# Side chains at the interface of a shikimate kinase minibinder

Target, shikimate kinase: MKIVLTGFMGTGKTVVGRHLAERLALPFIDLDDAIEAAASMAIPEIFASEGESGFRRRERELIASMANRGSCVVATGGGAVLDPENVRNLRTGAFLVCLVAEPAVILQRLGTDVRRPLLQSSDRLARIRELLEQRGPAYAQADLSIETSGADVEEIVDRIIQQLRLQAGLSPSPSPLIRGR

Starting minibinder: MTLQELAERLIEYDDVGMPYGKMVAKYYKMAEDGKITLEQAKEILREKLRKLRRLAKGKERVERVIDIMEEFLDS

The two are predicted to dock like this:
Amino acid sequence: MKIVLTGFMGTGKTVVGRHLAERLALPFIDLDDAIEAAASMAIPEIFASEGESGFRRRERELIASMANRGSCVVATGGGAVLDPENVRNLRTGAFLVCLVAEPAVILQRLGTDVRRPLLQSSDRLARIRELLEQRGPAYAQADLSIETSGADVEEIVDRIIQQLRLQAGLSPSPSPLIRGR
Amino acid sequence: MTLQELAERLIEYDDVGMPYGKMVAKYYKMAEDGKITLEQAKEILREKLRKLRRLAKGKERVERVIDIMEEFLDS
Repeated sequence: MKIVLTGFMGTGKTVVGRHLAERLALPFIDLDDAIEAAASMAIPEIFASEGESGFRRRERELIASMANRGSCVVATGGGAVLDPENVRNLRTGAFLVCLVAEPAVILQRLGTDVRRPLLQSSDRLARIRELLEQRGPAYAQADLSIETSGADVEEIVDRIIQQLRLQAGLSPSPSPLIRGR
Repeated sequence: MTLQELAERLIEYDDVGMPYGKMVAKYYKMAEDGKITLEQAKEILREKLRKLRRLAKGKERVERVIDIMEEFLDS
């Protein structure tokens, strides 16, 4: 089974995904790293040379090619699920988890923090809220949403594993007697 | 302009802006760690942005992201 982590920027997809993969003894794939490796280009170069459409095409192609991949943990960019074709392919034989965080936490995580003055700007927080609202329908397609504000990585990983075990208990088993149900 | 303010301005450019912001953060982290000076980090980034701008000719959203980053480096 594949486990796919998605969510807005700043929700910890890569860090949580790496720790989850380690706990499950599965390969970890960061989709952005895989796009760069497949293109032999950094993502800034992809955008500069091929534009947004070039990046989205490469993203879509890579996601489609992963549909037949064995068990792994995948972290996607937050924009990947905005394309319905990507959602279908990411959900094929997979459990889709959306990581969420409060707008203020997202804003704080996006900055490099050498000193921690939290700059409050109603415009910036309002903009993050607006973007999250626009993406709400896409993120709602996830099988599970996990709030990451105020939780450490191991706590988040524990919650995901607990939910995976609950879903596995509900999966259509060929023999209920083997599972004692 | 701070790195946080740079990141906030790049939010408007969605997935286009964030990889460029990460590029800046990488070299600023190296300067923070003492591996290079801040001036060296800025010069490396200016060189990368000059090359990226040549590739990005005619791609307005990418050019705007590069403009914001150059403004940050010059502040």

All structures and outcomes described here were predicted by a structural model, and none was verified by experiment.

## Binder helices 1 and 3

Aspartate in place of the binder's Glu8 was predicted to weaken binding relative to the starting design, which remained the baseline. In helix 1, glutamate had rested against target Leu107 and Arg124. Aspartate, one methylene shorter, formed a salt bridge with Arg124 but no longer reached Leu107, and binder Gln4 lost contact with target Gly111. The charge pair apparently did not compensate for the lost packing.

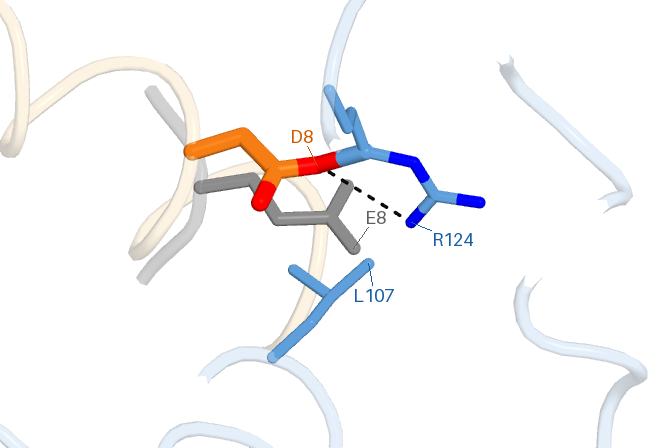
Aspartate (orange) in place of binder Glu8 (gray), with target Leu107 and Arg124 (blue). Here and below, any dashes link polar atoms that lie close in one sampled model; the discussion ignores those that don't recur across predictions.

With isoleucine in place of the binder's Leu52, the design underperformed the baseline in silico by a wide margin. This helix 3 leucine had touched target Pro44 and Glu45, whereas isoleucine met only Pro44. Binder Tyr20 also lost its hydrogen bond to the Pro44 backbone, and binder Val16 and Lys59 lost contact with target Glu52 and Glu50, respectively. Isoleucine has the same volume as leucine but branches nearer the backbone, a difference that may have unsettled the whole patch.

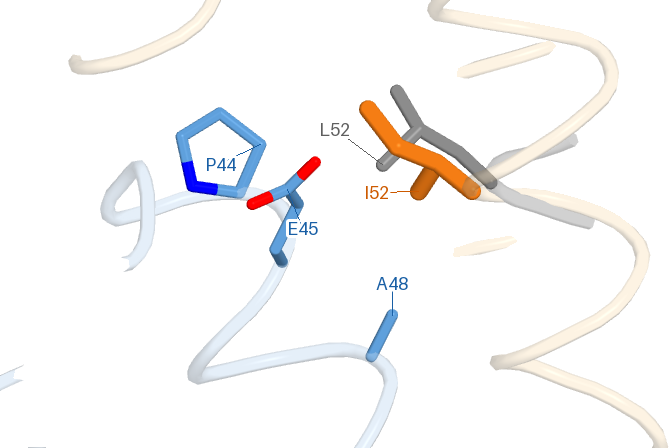
Isoleucine in place of binder Leu52, with target Pro44, Glu45 and Ala48.

## Binder helix 2, facing target Pro44 and Leu110

Leucine in place of the binder's Tyr20 greatly reduced predicted binding. Tyrosine had both packed against target Pro44 and hydrogen-bonded to its backbone. Leucine kept the packing, but its side chain cannot form hydrogen bonds. Elsewhere, binder Asp14 gained contact with target Met9, while binder Val16 lost target Glu52. Hydrophobic contact alone seemed insufficient at position 20.

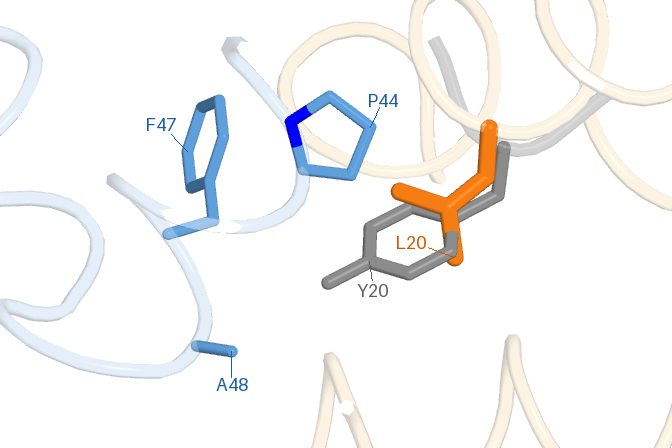
Leucine in place of binder Tyr20, with target Pro44, Phe47 and Ala48.

Histidine in place of Tyr20 was predicted to weaken binding severely. The model could not place this variant reliably on the target, so there were no new contacts to interpret. Histidine is aromatic and can donate a hydrogen bond, but it may be too short to reach the backbone of target Pro44 as tyrosine did.

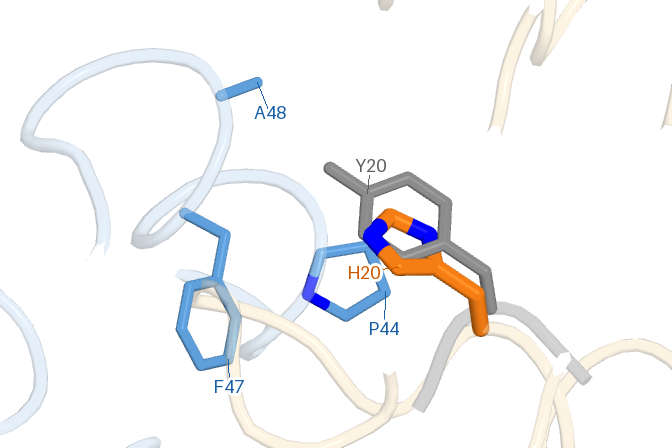
Histidine in place of binder Tyr20, overlaid on the baseline pose, with target Pro44, Phe47 and Ala48.

The variant with tyrosine in place of the binder's Gly21 outperformed the baseline in silico and replaced it. Glycine had made no stable contact with the target. Tyrosine hydrogen-bonded to the backbone of target Leu110, and binder Ile11 gained contacts with target Phe8 and Met9. The added anchor probably helped, and removing a flexible glycine may also have steadied helix 2.

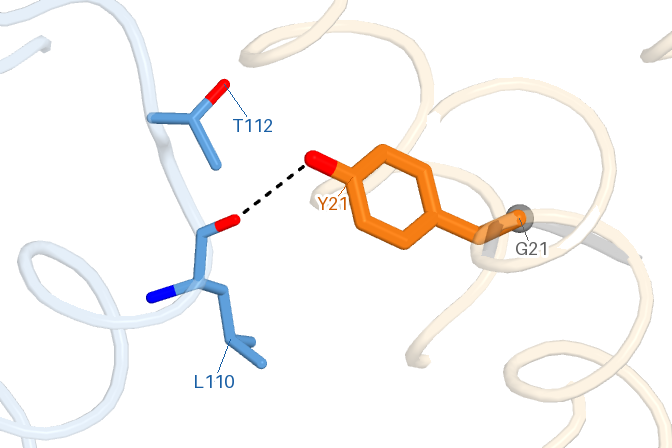
Tyrosine in place of binder Gly21, with target Leu110 and Thr112.

## The target helix from Ile43 to Ala48

Glycine in place of the binder's Ala56 reduced predicted binding and was not kept. The alanine, in helix 3, had sat against target Ala48, which glycine only grazed. Binder Lys59 lost contact with target Ser49 and Glu50, and binder Gln4 lost a hydrogen bond to the backbone of target Leu107. A single methyl group plausibly supported both the packing and the helix that positioned Lys59.

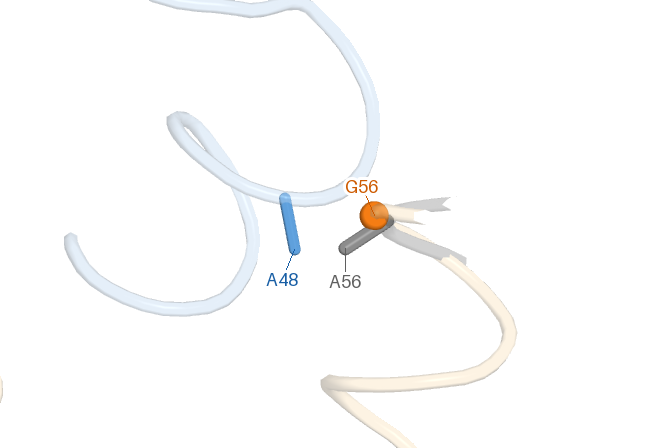
Glycine in place of binder Ala56, with target Ala48.

Alanine in place of the binder's Pro19 was predicted to strengthen binding, and it joined Tyr21 in the baseline. From helix 2, alanine kept proline's contacts with target Ile43 and Pro44 and added Phe47. Binder Asp15 also reached Phe47, and binder Gln4 settled against target Leu107. However, Asp15 lost its hydrogen bond to the backbone of target Gly79 and came near the like-charged target Glu59. Closer packing, perhaps with relief of the strain proline can impose on a helix, seemed to outweigh those costs.

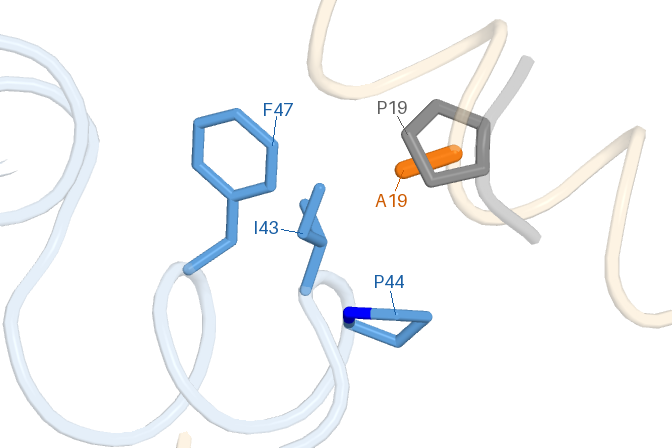
Alanine in place of binder Pro19, with target Ile43, Pro44 and Phe47.

Valine in place of the binder's Ala56 left predicted binding essentially unchanged, so alanine stayed. Valine still touched target Ala48, but binder Val62 no longer did, and binder Asp15 lost target Phe47. The site appeared to accommodate a little extra bulk without benefiting from it.

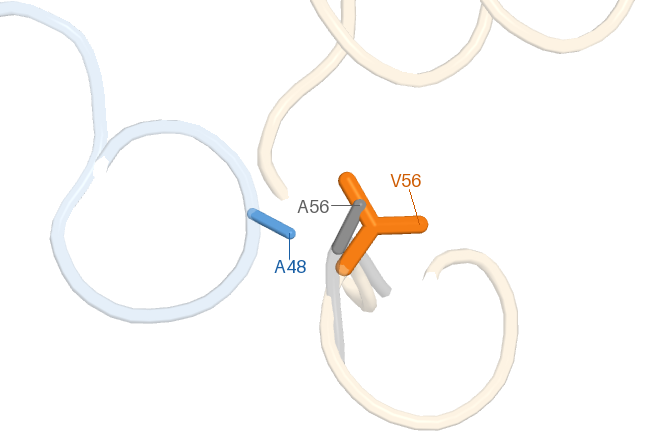
Valine in place of binder Ala56, with target Ala48.

With phenylalanine in place of Ala56, the design greatly underperformed the baseline in silico. No dependable bound arrangement emerged, so contacts could not explain the loss. Most likely the ring was too large for the space beside target Ala48. Together with the glycine and valine results, this suggested a narrow gap best filled by a small side chain.

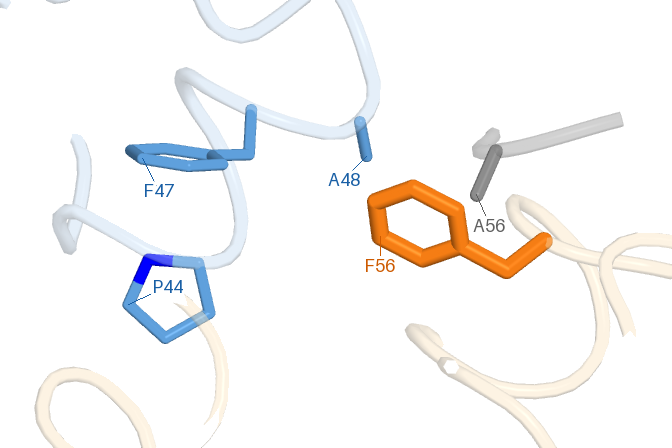
Phenylalanine in place of binder Ala56, overlaid on the baseline pose, with target Pro44, Phe47 and Ala48.

## Binder helix 1 and the adjoining loop

Leucine in place of the binder's Asp14 improved predicted binding and was carried forward with Ala19 and Tyr21. The loop aspartate had formed salt bridges with target Arg56 and Arg135. Leucine instead nestled against target Phe8, Leu131 and Arg135, while neighboring binder Asp15 picked up a salt bridge to Arg135. Binder Gln4, Ala7 and Ile11 lost packing against target Leu107, Leu110 and Leu131, respectively. Covering a hydrophobic patch was probably worth more than the original charge pairs, especially with Asp15 available to partner the arginines.

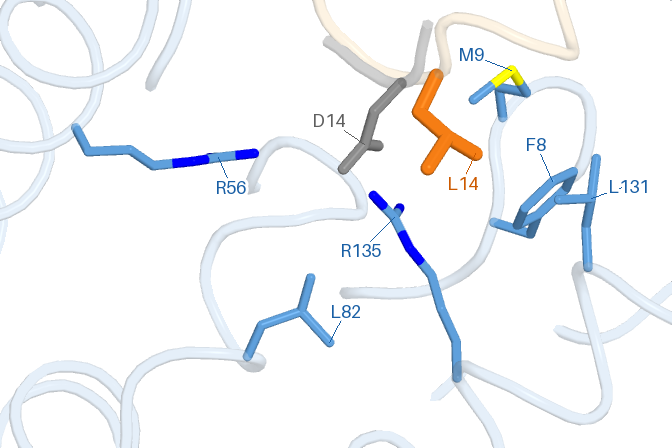
Leucine in place of binder Asp14, with target Phe8, Met9, Arg56, Leu82, Leu131 and Arg135.

Glutamate in place of the binder's Gln4 performed on a par with the baseline in silico and was not adopted. Glutamine, early in helix 1, had hydrogen-bonded to the backbone of target Leu107. Glutamate lacks the amide donor and only brushed target Leu107 and Gly111, suggesting that the bond contributed little.

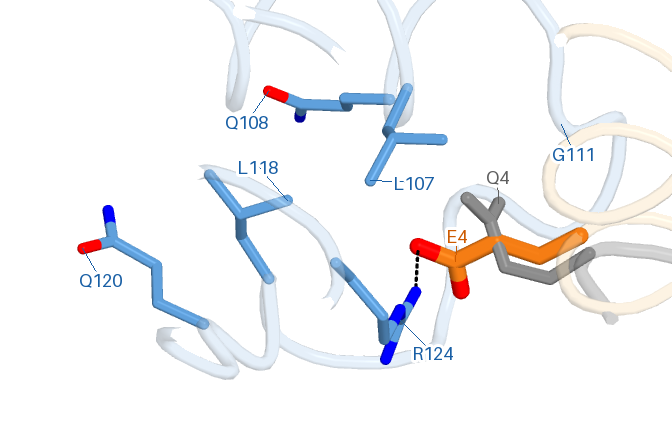
Glutamate in place of binder Gln4, with target residues including Leu107, Gln108 and Gly111.

With aspartate in place of Gln4, predicted binding was about the same, and the baseline stood. Aspartate exchanged the bond to target Leu107 for packing against target Gly111 and Thr112, with hydrogen bonds to the Thr112 side chain and the backbones of Thr112 and Asp113. Target Leu110 gained packing from binder Ile11 but lost it from binder Tyr21. Extra hydrogen bonds may have brought no net gain because they replaced similar bonds to water.

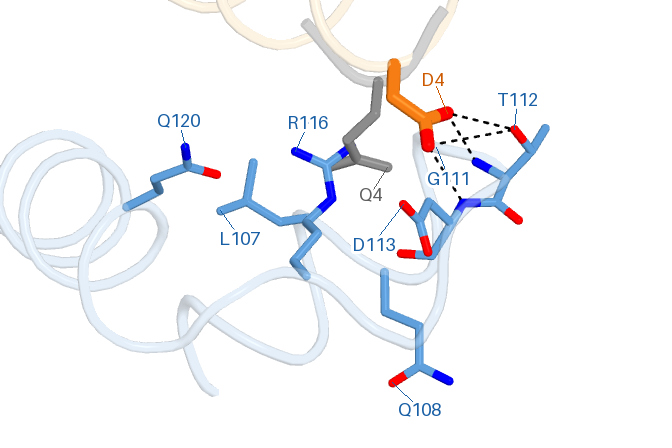
Aspartate in place of binder Gln4, with target residues including Leu107, Gly111, Thr112 and Asp113.

## The target surface from Pro44 to Glu52

Arginine in place of the binder's Tyr20 sharply reduced predicted binding. Tyrosine had held target Pro44 through packing and a hydrogen bond to its backbone, but this variant's placement was too uncertain to assign contacts. Arginine has hydrogen-bond donors, yet it is flexible and charged. Taken with leucine and histidine, it pointed to a need for tyrosine's particular combination of rigid ring and well-placed hydroxyl.

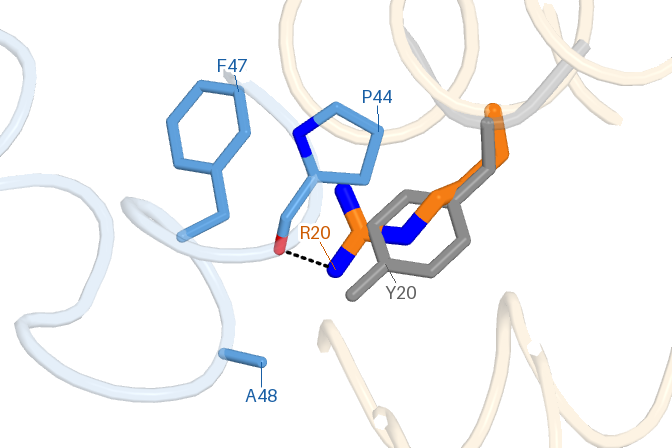
Arginine in place of binder Tyr20, overlaid on the baseline pose, with target Pro44, Phe47 and Ala48.

Isoleucine in place of the binder's Arg61 was predicted neither to strengthen nor to weaken binding appreciably, and arginine was retained. In helix 4, it had lain against target Glu52 and formed a salt bridge, whereas isoleucine made no lasting contact. Binder Val16 also lost Glu52, while binder Asp15 regained its hydrogen bond to the backbone of target Gly79. The salt bridge may have been worth little, or the regained bond may have offset its loss.

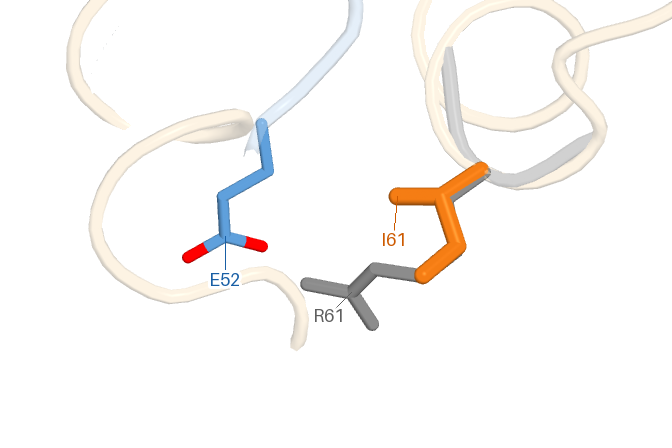
Isoleucine in place of binder Arg61, with target Glu52.

## The target surface around Leu110

The variant with glycine in place of the binder's Gln4 roughly matched the baseline in silico and did not replace it. The hydrogen bond to target Leu107 disappeared, leaving only faint contact with target Gly111 and Thr112. As with glutamate and aspartate, side-chain identity seemed to matter little here.

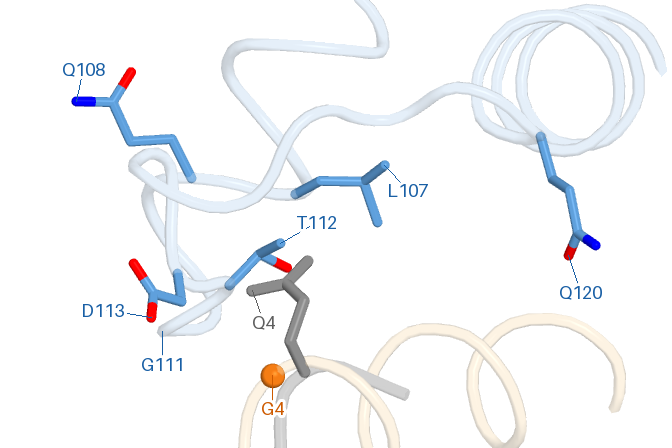
Glycine in place of binder Gln4, with target residues including Leu107, Gly111 and Thr112.

Valine in place of the binder's Ile11 left predicted binding effectively unchanged, so isoleucine stayed. Valine preserved the helix 1 contacts with target Phe8, Met9 and Ile128 and added Leu110. Binder Ala7 also gained packing against Leu110 as binder Tyr21 lost it, and binder Gln4 reached target Gly111 and Arg116. The interface apparently adjusted around the smaller branched side chain.

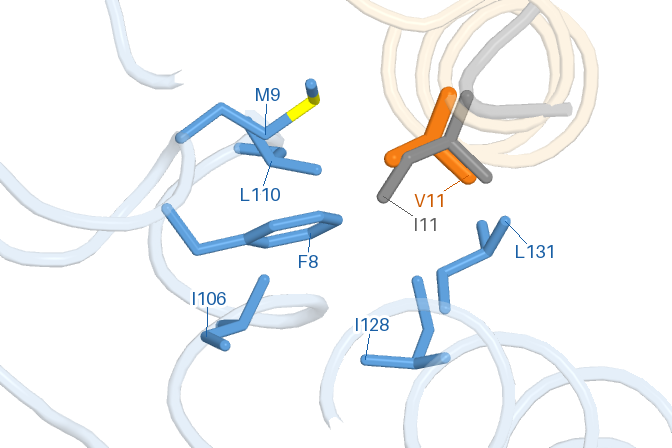
Valine in place of binder Ile11, with target Phe8, Met9, Ile106, Leu110, Ile128 and Leu131.

## The whole interface

The best design combined leucine in place of Asp14, alanine in place of Pro19 and tyrosine in place of Gly21. It far outperformed the starting design in silico, and its interface was modelled with confidence.

Final sequence: MTLQELAERLIEYLDVGMAYYKMVAKYYKMAEDGKITLEQAKEILREKLRKLRRLAKGKERVERVIDIMEEFLDS

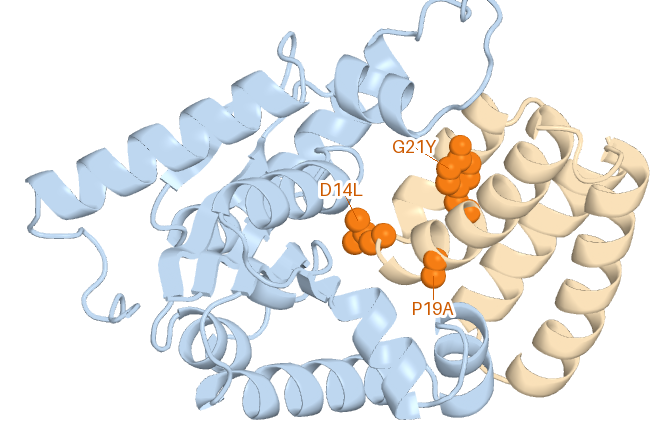
The final complex, with the target in pale blue, the binder in pale orange and the substituted side chains Leu14, Ala19 and Tyr21 as orange spheres.

Along the target helix from Ile43 to Ala48, the predictions favored a precise fit from the binder: tyrosine at 20 to pack against and hydrogen-bond to Pro44, leucine at 52, alanine rather than proline at 19, and alanine or valine at 56. They disfavored leucine, histidine or arginine at 20, isoleucine at 52, and glycine or phenylalanine at 56.

Around target Phe8, Met9 and Leu131, they favored hydrophobic binder residues, with leucine at 14 and isoleucine or valine at 11, while binder Asp15 paired with the nearby target arginines. They also preferred tyrosine to glycine at binder position 21, where it reached the backbone of target Leu110, and glutamate to the shorter aspartate at binder position 8. Binder positions 4 and 61 tolerated the substitutions tried, so their polar contacts appeared to carry little of the predicted binding.